Target, the transcriptional repressor NrdR from Ehrlichia canis: MKCPFCNNINTQVKDSRAIEDDILIRRRRICLVCNSRFTTIEKLLLRSFMVIKKNGETEPFNKQKLLSSILIATKKRPVSHEGINVMVNNIFYELEGKKENAVPTDVIGKMVMDNLFKLDKVAYVRFASVYMNFKNINDFSNIIAKIINEQIL

Starting design, a 69-residue minibinder: DEEEEDEDDEEEKRQLRRALRRILKEFSKSENPEVRRIARVVERNIDSMSAEQLFALLQVLAQLLRSLQ

This is the structural model for those sequences.
Amino acid sequence: MKCPFCNNINTQVKDSRAIEDDILIRRRRICLVCNSRFTTIEKLLLRSFMVIKKNGETEPFNKQKLLSSILIATKKRPVSHEGINVMVNNIFYELEGKKENAVPTDVIGKMVMDNLFKLDKVAYVRFASVYMNFKNINDFSNIIAKIINEQIL
Amino acid sequence: DEEEEDEDDEEEKRQLRRALRRILKEFSKSENPEVRRIARVVERNIDSMSAEQLFALLQVLAQLLRSLQ
């Protein structure tokens, strides 16, 4: 790993710890040239995948774009930033683990909505209205039924 | 303080139900039978919902109302 301060490749891992339920590895490193210390996060990369938009066009999955849309939906809601980051990471890892090279945006949107419904029903509605762009009465009917049926648990 | 919070929560629910019922009245007049069905389903459940459920429904129904105009 190249040192971020002096660009020398002679760096050494001093400590490694699993974090976020063994999903990530945090490594503390030292540069053997300038003695600077820095931390790296290691994660499993299975493969990249594309997102299939409604118009049929494809684009690479952008984790940061997904995070931004969730943060907008949860603005002023009692949902922690940490909880949102965990949700986004779990969705990302689930999608990376699929053997498909391309995933429709509808699938991604549904995964986000299912998670948001558990966290905050208002944020769920805000996300659904932006991400799915309600087109027909069945979309509305399904969401209404889901909000009502929460009482069964 | 606890009594005051409980009264505020019940008042919030009453305000949310009132707003919902105004929309449901318009839905019950709709020529679309699915819109009328939605009104009946929400009305049957409106008194047993939490403030969070009522607020979420209000946002969905307001959006549906706008899409029908």

The site is a largely hydrophobic, helical surface near the target's C-terminus. The binder's third helix lies along it, with F55 on target V122, A56 against K121, V122 and I147, L57, V60 and L61 around I144, and Q63 and L64 on F140. From the second helix, E34, I38 and N45 reach I137, I144 and I148, respectively. Throughout, residues numbered below 70 are the binder's and higher numbers are the target's.

All structures and binding effects described here are computed, not measured. Each mutant is built on and compared with the baseline, the best design up to that point.

The first mutant, N32L with Q63E and L64F, is predicted to diminish binding sharply. It has no reliable docked position, so only the old contacts offer clues. Q63 and L64 share target F140, and a charge or a bulkier ring may fit poorly there. The starting design remains the baseline.

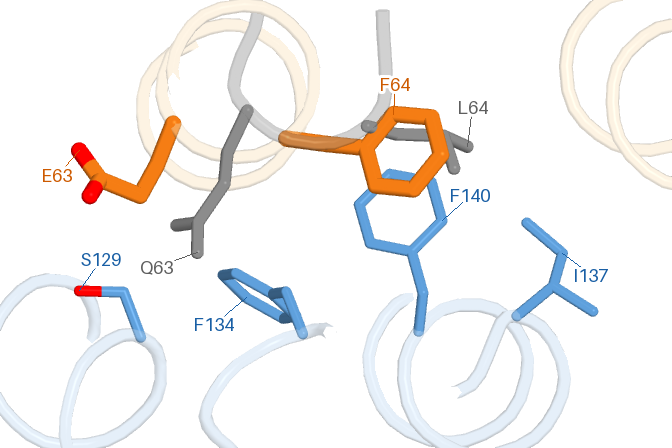
Q63E and L64F near target F134 and F140, with old side chains in gray, new ones in orange and target residues in blue. Throughout, dashed lines are the polar contacts of just the one model drawn; the text goes by what most predictions agree on, which may be fewer bonds.

Combining E34S, N45S and S48G is also predicted to be strongly deleterious, and the binder cannot be placed with confidence. The serines shorten side chains that reached I137 and I148, while glycine may loosen the second helix. None is kept.

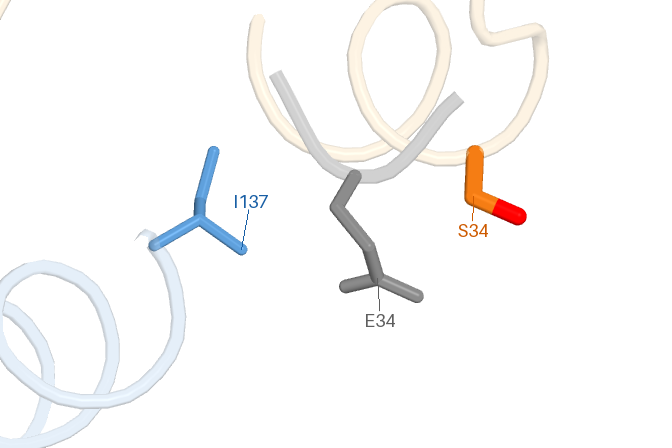
E34S beside target I137, with the mutant laid onto the baseline's pose.

V35T, I38M and E52A together bring a large predicted drop in binding and are discarded. Again the docking is uncertain. I38 rested on S141 and I144, and E52 hydrogen-bonded to the backbone of K121, a bond alanine's side chain cannot make.

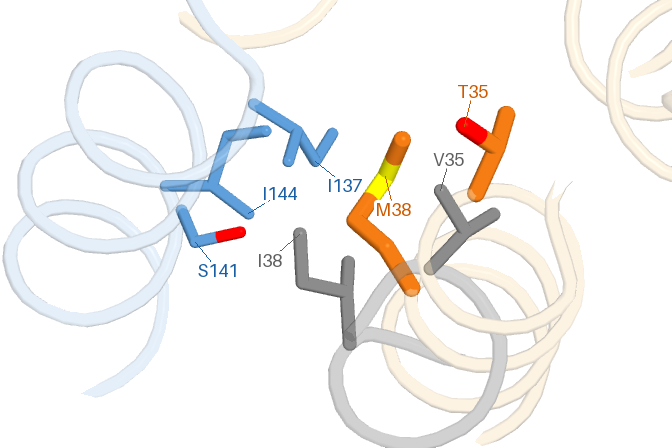
I38M and V35T near target I137, S141 and I144.

Q63M with S67F is predicted to boost binding greatly. S67 only grazed F140, whereas the phenylalanine lies against that ring and the loop residues K135 and N136. M63 keeps the contact with F134 and trades F140 for S129. Both edits add nonpolar surface around an aromatic patch, a plausible source of the gain. The second helix also gives up some contact with I137 and I148, while R37, I38 and V41 gather around I152 in the target's tail. This mutant becomes the baseline.

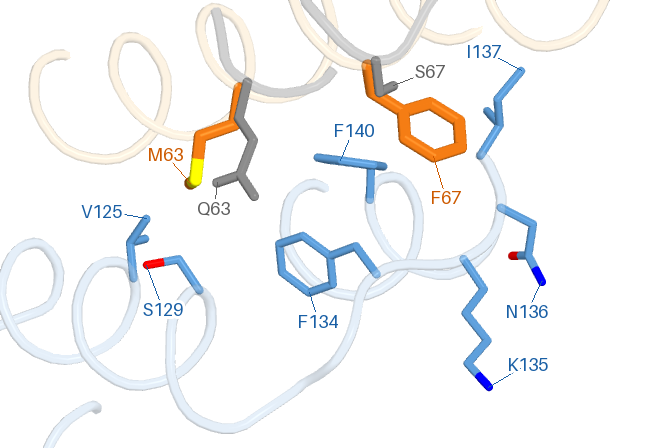
Q63M and S67F among target S129, F134, K135, N136 and F140.

Pairing E52N with V60A is predicted to be highly deleterious. The asparagine escapes the like charge of D120 but loses the backbone hydrogen bond to K121. The alanine hardly reaches the surface that valine covered at V125, I143 and I144, and I38 leaves I144 and I152. The interface appears to loosen in several places, and the baseline stands.

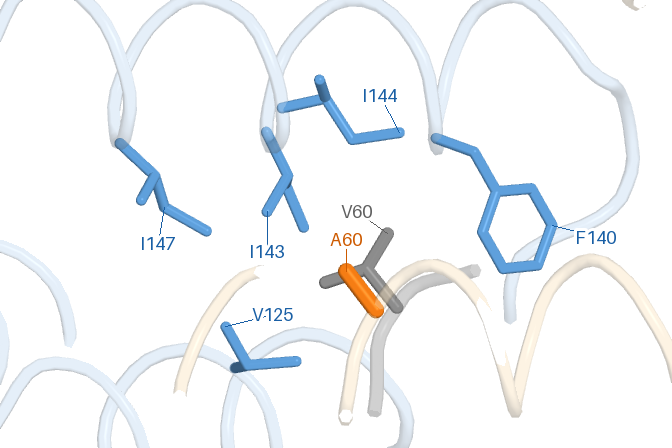
V60A facing target V125, F140, I143 and I144.

A mutant carrying V35I, Q59Y and F67E is predicted to diminish binding. I35 gains contact with I137, and Y59 with V125 and R126. However, E67 retains F140 without the ring's contacts to K135 and N136, and L68 comes off I137. Those losses may outweigh the gains, and the edits are dropped.

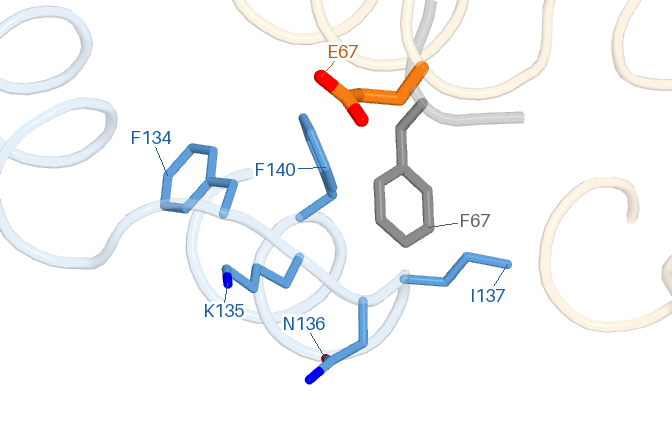
F67E beside target K135, N136 and F140.

The set E34Q, V41Y and Q59E is predicted to be neutral. Q34 settles against I137, and E59 forms a salt bridge with R126, which glutamine only brushed. Y41 lies on I144, A145 and I148 instead of valine's partners E150 and I152. With that shift, R37 and I38 lose I152, and R44 loses its salt bridge to E150. Gains and losses seem to cancel, so the baseline is unchanged.

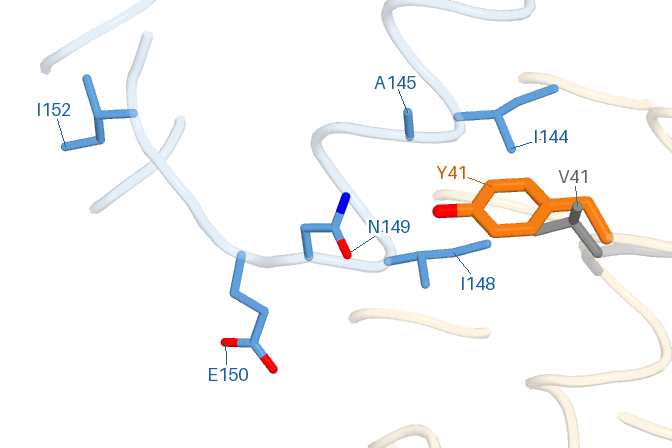
V41Y among target I144, A145, I148, E150 and I152.

V41Y with E52N is predicted to be deleterious and is not kept. The tyrosine makes the same exchange, and the same tail contacts disappear. N52 holds the hydrogen bond to K121 this time, but there is no bridge to R126, which may leave the loss of the tail uncompensated.

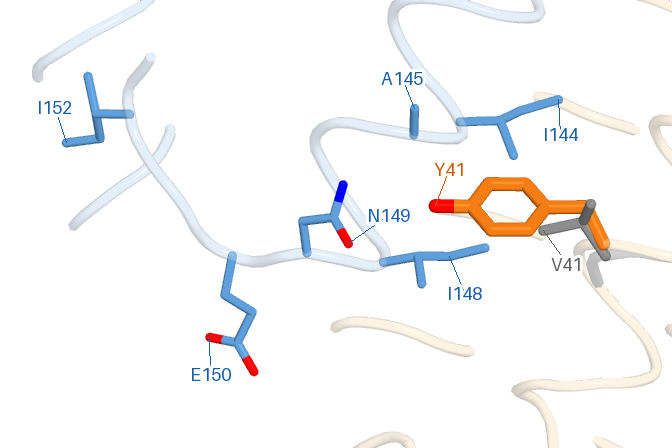
V41Y with target I144, A145, I148, E150 and I152.

Predicted binding falls steeply with R44K, E52I, L64M and L68A, which are set aside. No dependable complex emerges to explain why. Isoleucine cannot make the side-chain hydrogen bond to K121, alanine shortens the reach to I137, and the other edits alter the partners of E150 and F140.

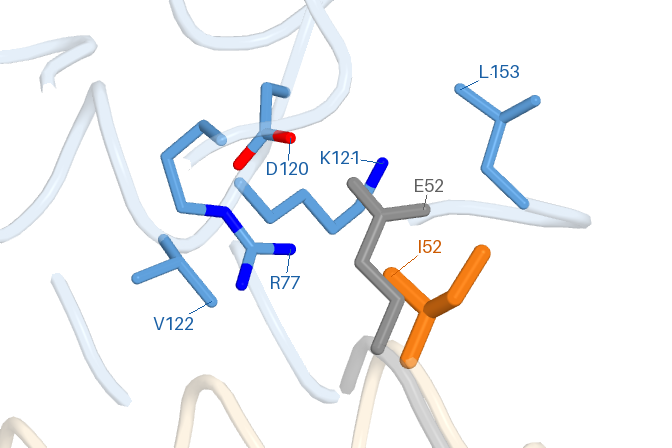
E52I near target D120, K121 and V122.

The combination of V41I, V42L, F55L and F67H is likewise predicted to be very deleterious, with no settled binding position. Histidine is smaller and more polar than the ring it replaces against F140, but the other changes could matter as much. The baseline holds.

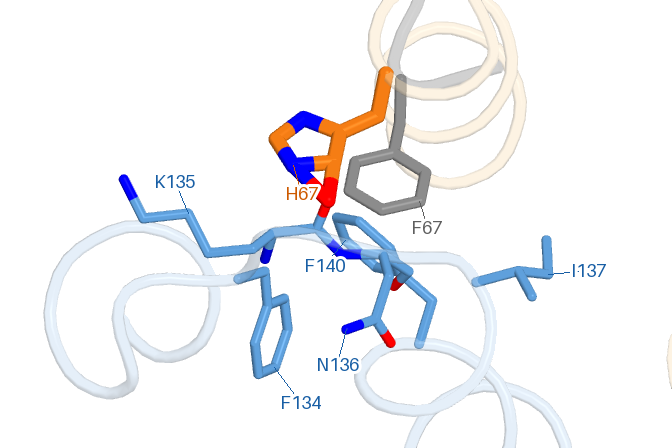
F67H near target K135, N136 and F140.

E34Q, E52N, Q59E and V60A together are predicted to be beneficial. Q34 and V35 meet I137, and E59 lies along V125 while bridging to R126. N52 bonds to the backbone of K121 without placing a negative charge near D120. A60 makes only light contacts, and I38 leaves I144.

E52N and V60A fared badly as a pair on this same baseline, so adding E34Q and Q59E reverses the prediction. The salt bridge may steady the third helix, although its effect cannot be separated from that of Q34. All four edits enter the baseline.

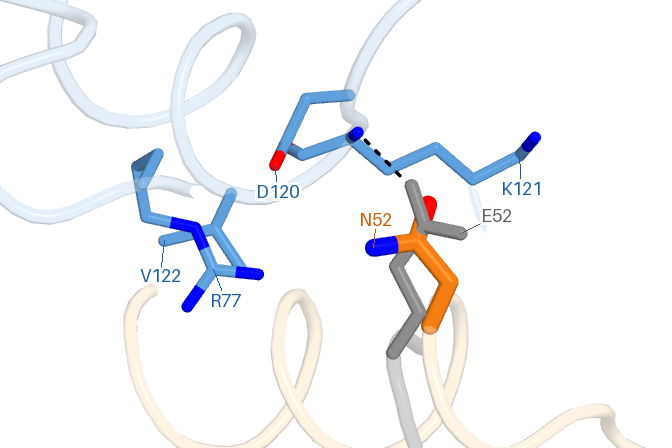
E52N beside target D120, K121 and V122.

The mutant with R37I, R44Y, F55Y and M63V is predicted to diminish binding substantially. R37 lay against I152 and L153 and bonded to the L153 backbone, while R44 paired with E150. Neither replacement keeps a steady contact, and I38 and V41 lose the tail too. Y55 slips from V122, and V63 trades V125 for F140. Long, basic side chains probably suit the acidic tail better, and these edits are dropped.

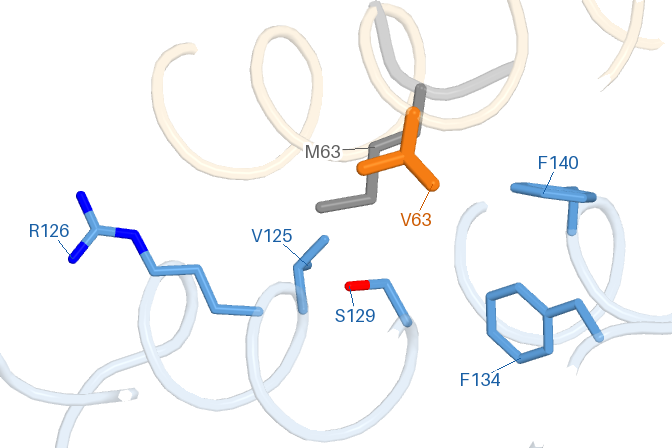
M63V near target V125, S129 and F140.

E31P with V41Y is predicted to be strongly deleterious and is discarded. Y41 again turns to I144 and A145, now with a hydrogen bond to N149, while R37 loses I152 and L153. Position 31 makes no steady contact before or after, so any effect of proline would be indirect, perhaps through the shape of its loop.

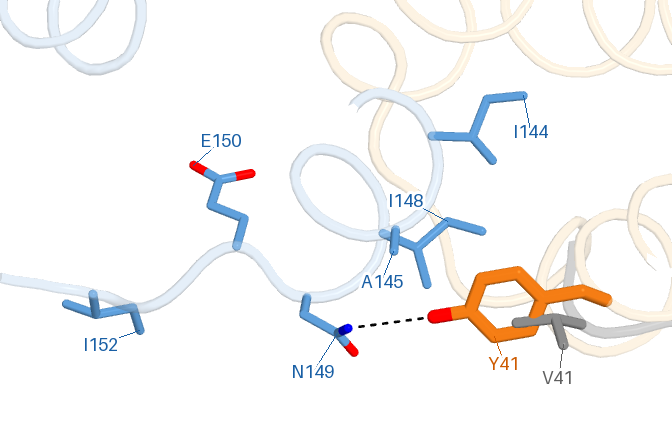
V41Y near target I144, A145, I148, N149 and I152.

A large loss of binding is predicted for V41T, N52D, A56K and F67Y, and the pose is unreliable. A56 sits among K121, V122 and I147, where lysine would add bulk and a positive charge next to another lysine. The remaining edits add polarity or charge at other contacts, so no single cause stands out. The baseline stays.

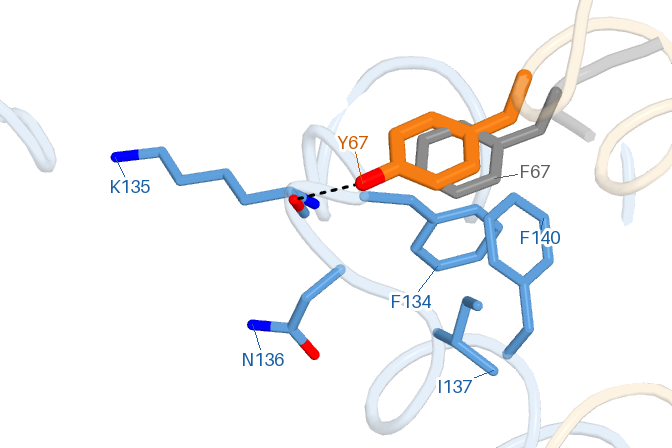
F67Y beside target K135, N136 and F140.

V41A, R44L, F55D and A56K are together predicted to diminish binding severely, and none is retained. The binder again lacks a credible placement. Besides the lysine at 56, this mutant removes the charge that paired with E150, trims a contact with the tail and puts an acid beside hydrophobic V122.

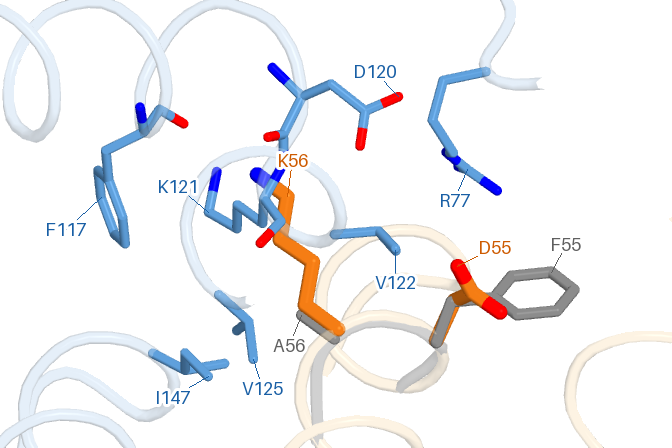
A56K and F55D near target K121, V122 and I147, with the mutant laid onto the baseline's pose.

The edits F55L, A56F and L61M are predicted to be highly deleterious as well, leaving the baseline in place. The docking is too uncertain to read. Still, phenylalanine and lysine at 56 both appear only in mutants that fare this way, which suggests that there is little room beyond alanine.

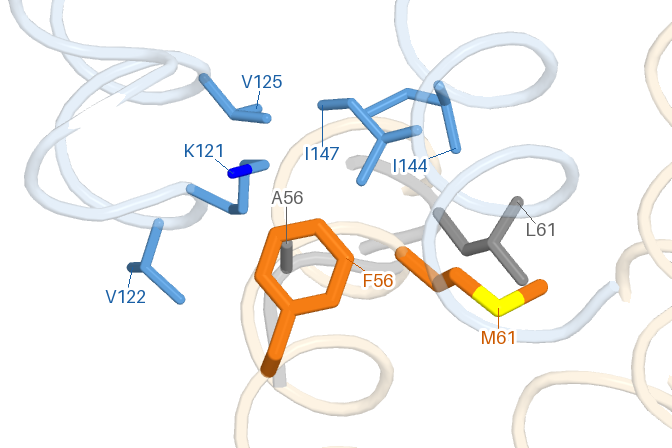
A56F and L61M near target K121, V122, I144 and I147.

S28A, V41Y, N52D and L57I in combination are predicted to leave binding about unchanged. I57 adds I144 to leucine's contacts with I147 and I148, and A60 also closes on I144. Against that, D52 loses the bond to K121, and Y41 is again accompanied by R37's loss of I152. Position 28 stays out of contact. Better core packing may offset the losses, but the mutant is not adopted.

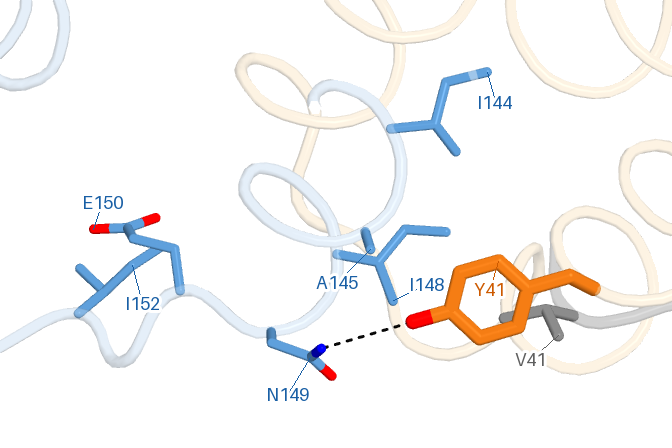
V41Y beside target I144, A145, I148 and N149.

N32S with F55A and L57I is predicted to boost binding. As before, I57 spans I144, I147 and I148, and A60 meets I144, now with V41 and N52 in place. The branched isoleucine may fit this hydrophobic ridge better, though L61 loses I144 and R37 loses I152. S32 only skims I137, as asparagine did. A55 gives up most contact with V122, so the ring there appears dispensable. This mutant becomes the baseline.

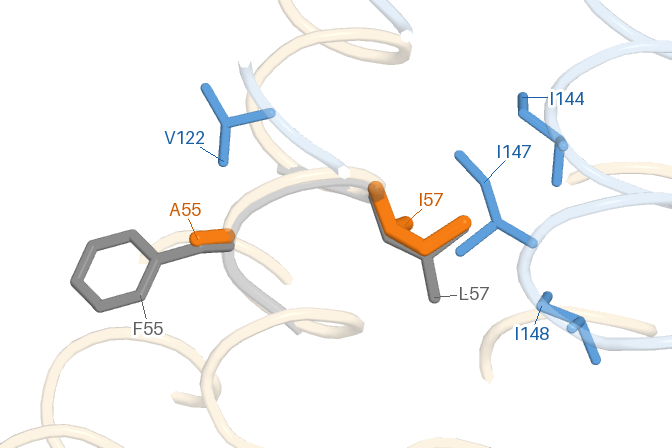
L57I and F55A facing target V122, I144, I147 and I148.

I38V, N45K, M63T and L64W are jointly predicted to be deleterious. K45 gains a salt bridge to E150, and W64 spreads over I137, F140 and I144. Yet V38 loses S141, K45 leaves I148, and T63 keeps F140 without methionine's reach to V125, R126 and S129. A60, F67 and L68 also lose contacts, perhaps because the tryptophan props the helix away. The baseline stands.

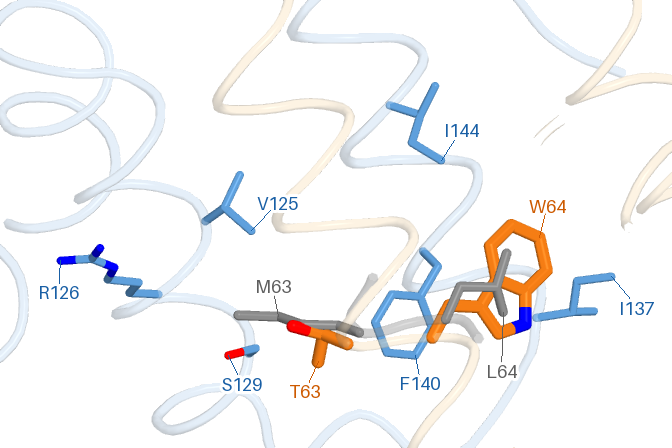
M63T and L64W among target V125, R126, S129, I137, F140 and I144.

The best design overall carries N32S, E34Q, E52N, F55A, L57I, Q59E, V60A, Q63M and S67F. It is predicted to bind far better than the starting design, with a confidently modelled interface.

Final design: DEEEEDEDDEEEKRQLRRALRRILKEFSKSESPQVRRIARVVERNIDSMSANQLAAILEALAMLLRFLQ

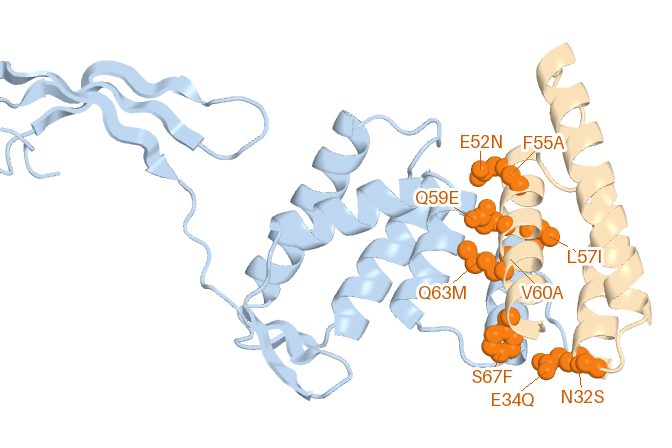
The whole final complex, with the target in pale blue, the binder in pale orange and side chains that differ from the start as orange spheres.

The predictions favor a hydrophobic third helix with polar contacts along its edges, although the edits came in groups and individual preferences are inferences. Around target F140, they favor methionine at 63, leucine at 64 and phenylalanine at 67, with L68, V35 and Q34 covering I137. Position 57 suits isoleucine across I144, I147 and I148. Position 56 appears to need a small side chain, while alanine is tolerated at 55 and, with suitable accompanying edits, at 60. At the edges, the favored residues are glutamate at 59 for R126 and a neutral hydrogen-bonding side chain at 52 for the K121 backbone. On the second helix, arginines at 37 and 44, with I38 and a compact V41, hold the tail from E150 to L153.

The predictions argue against bulk at 56, short or charged replacements at 63, more polar residues at 67, and the removal of both tail-binding arginines. Tyrosine at 41 finds new contacts but consistently costs others at the tail, and no mutant carrying it is predicted to improve binding.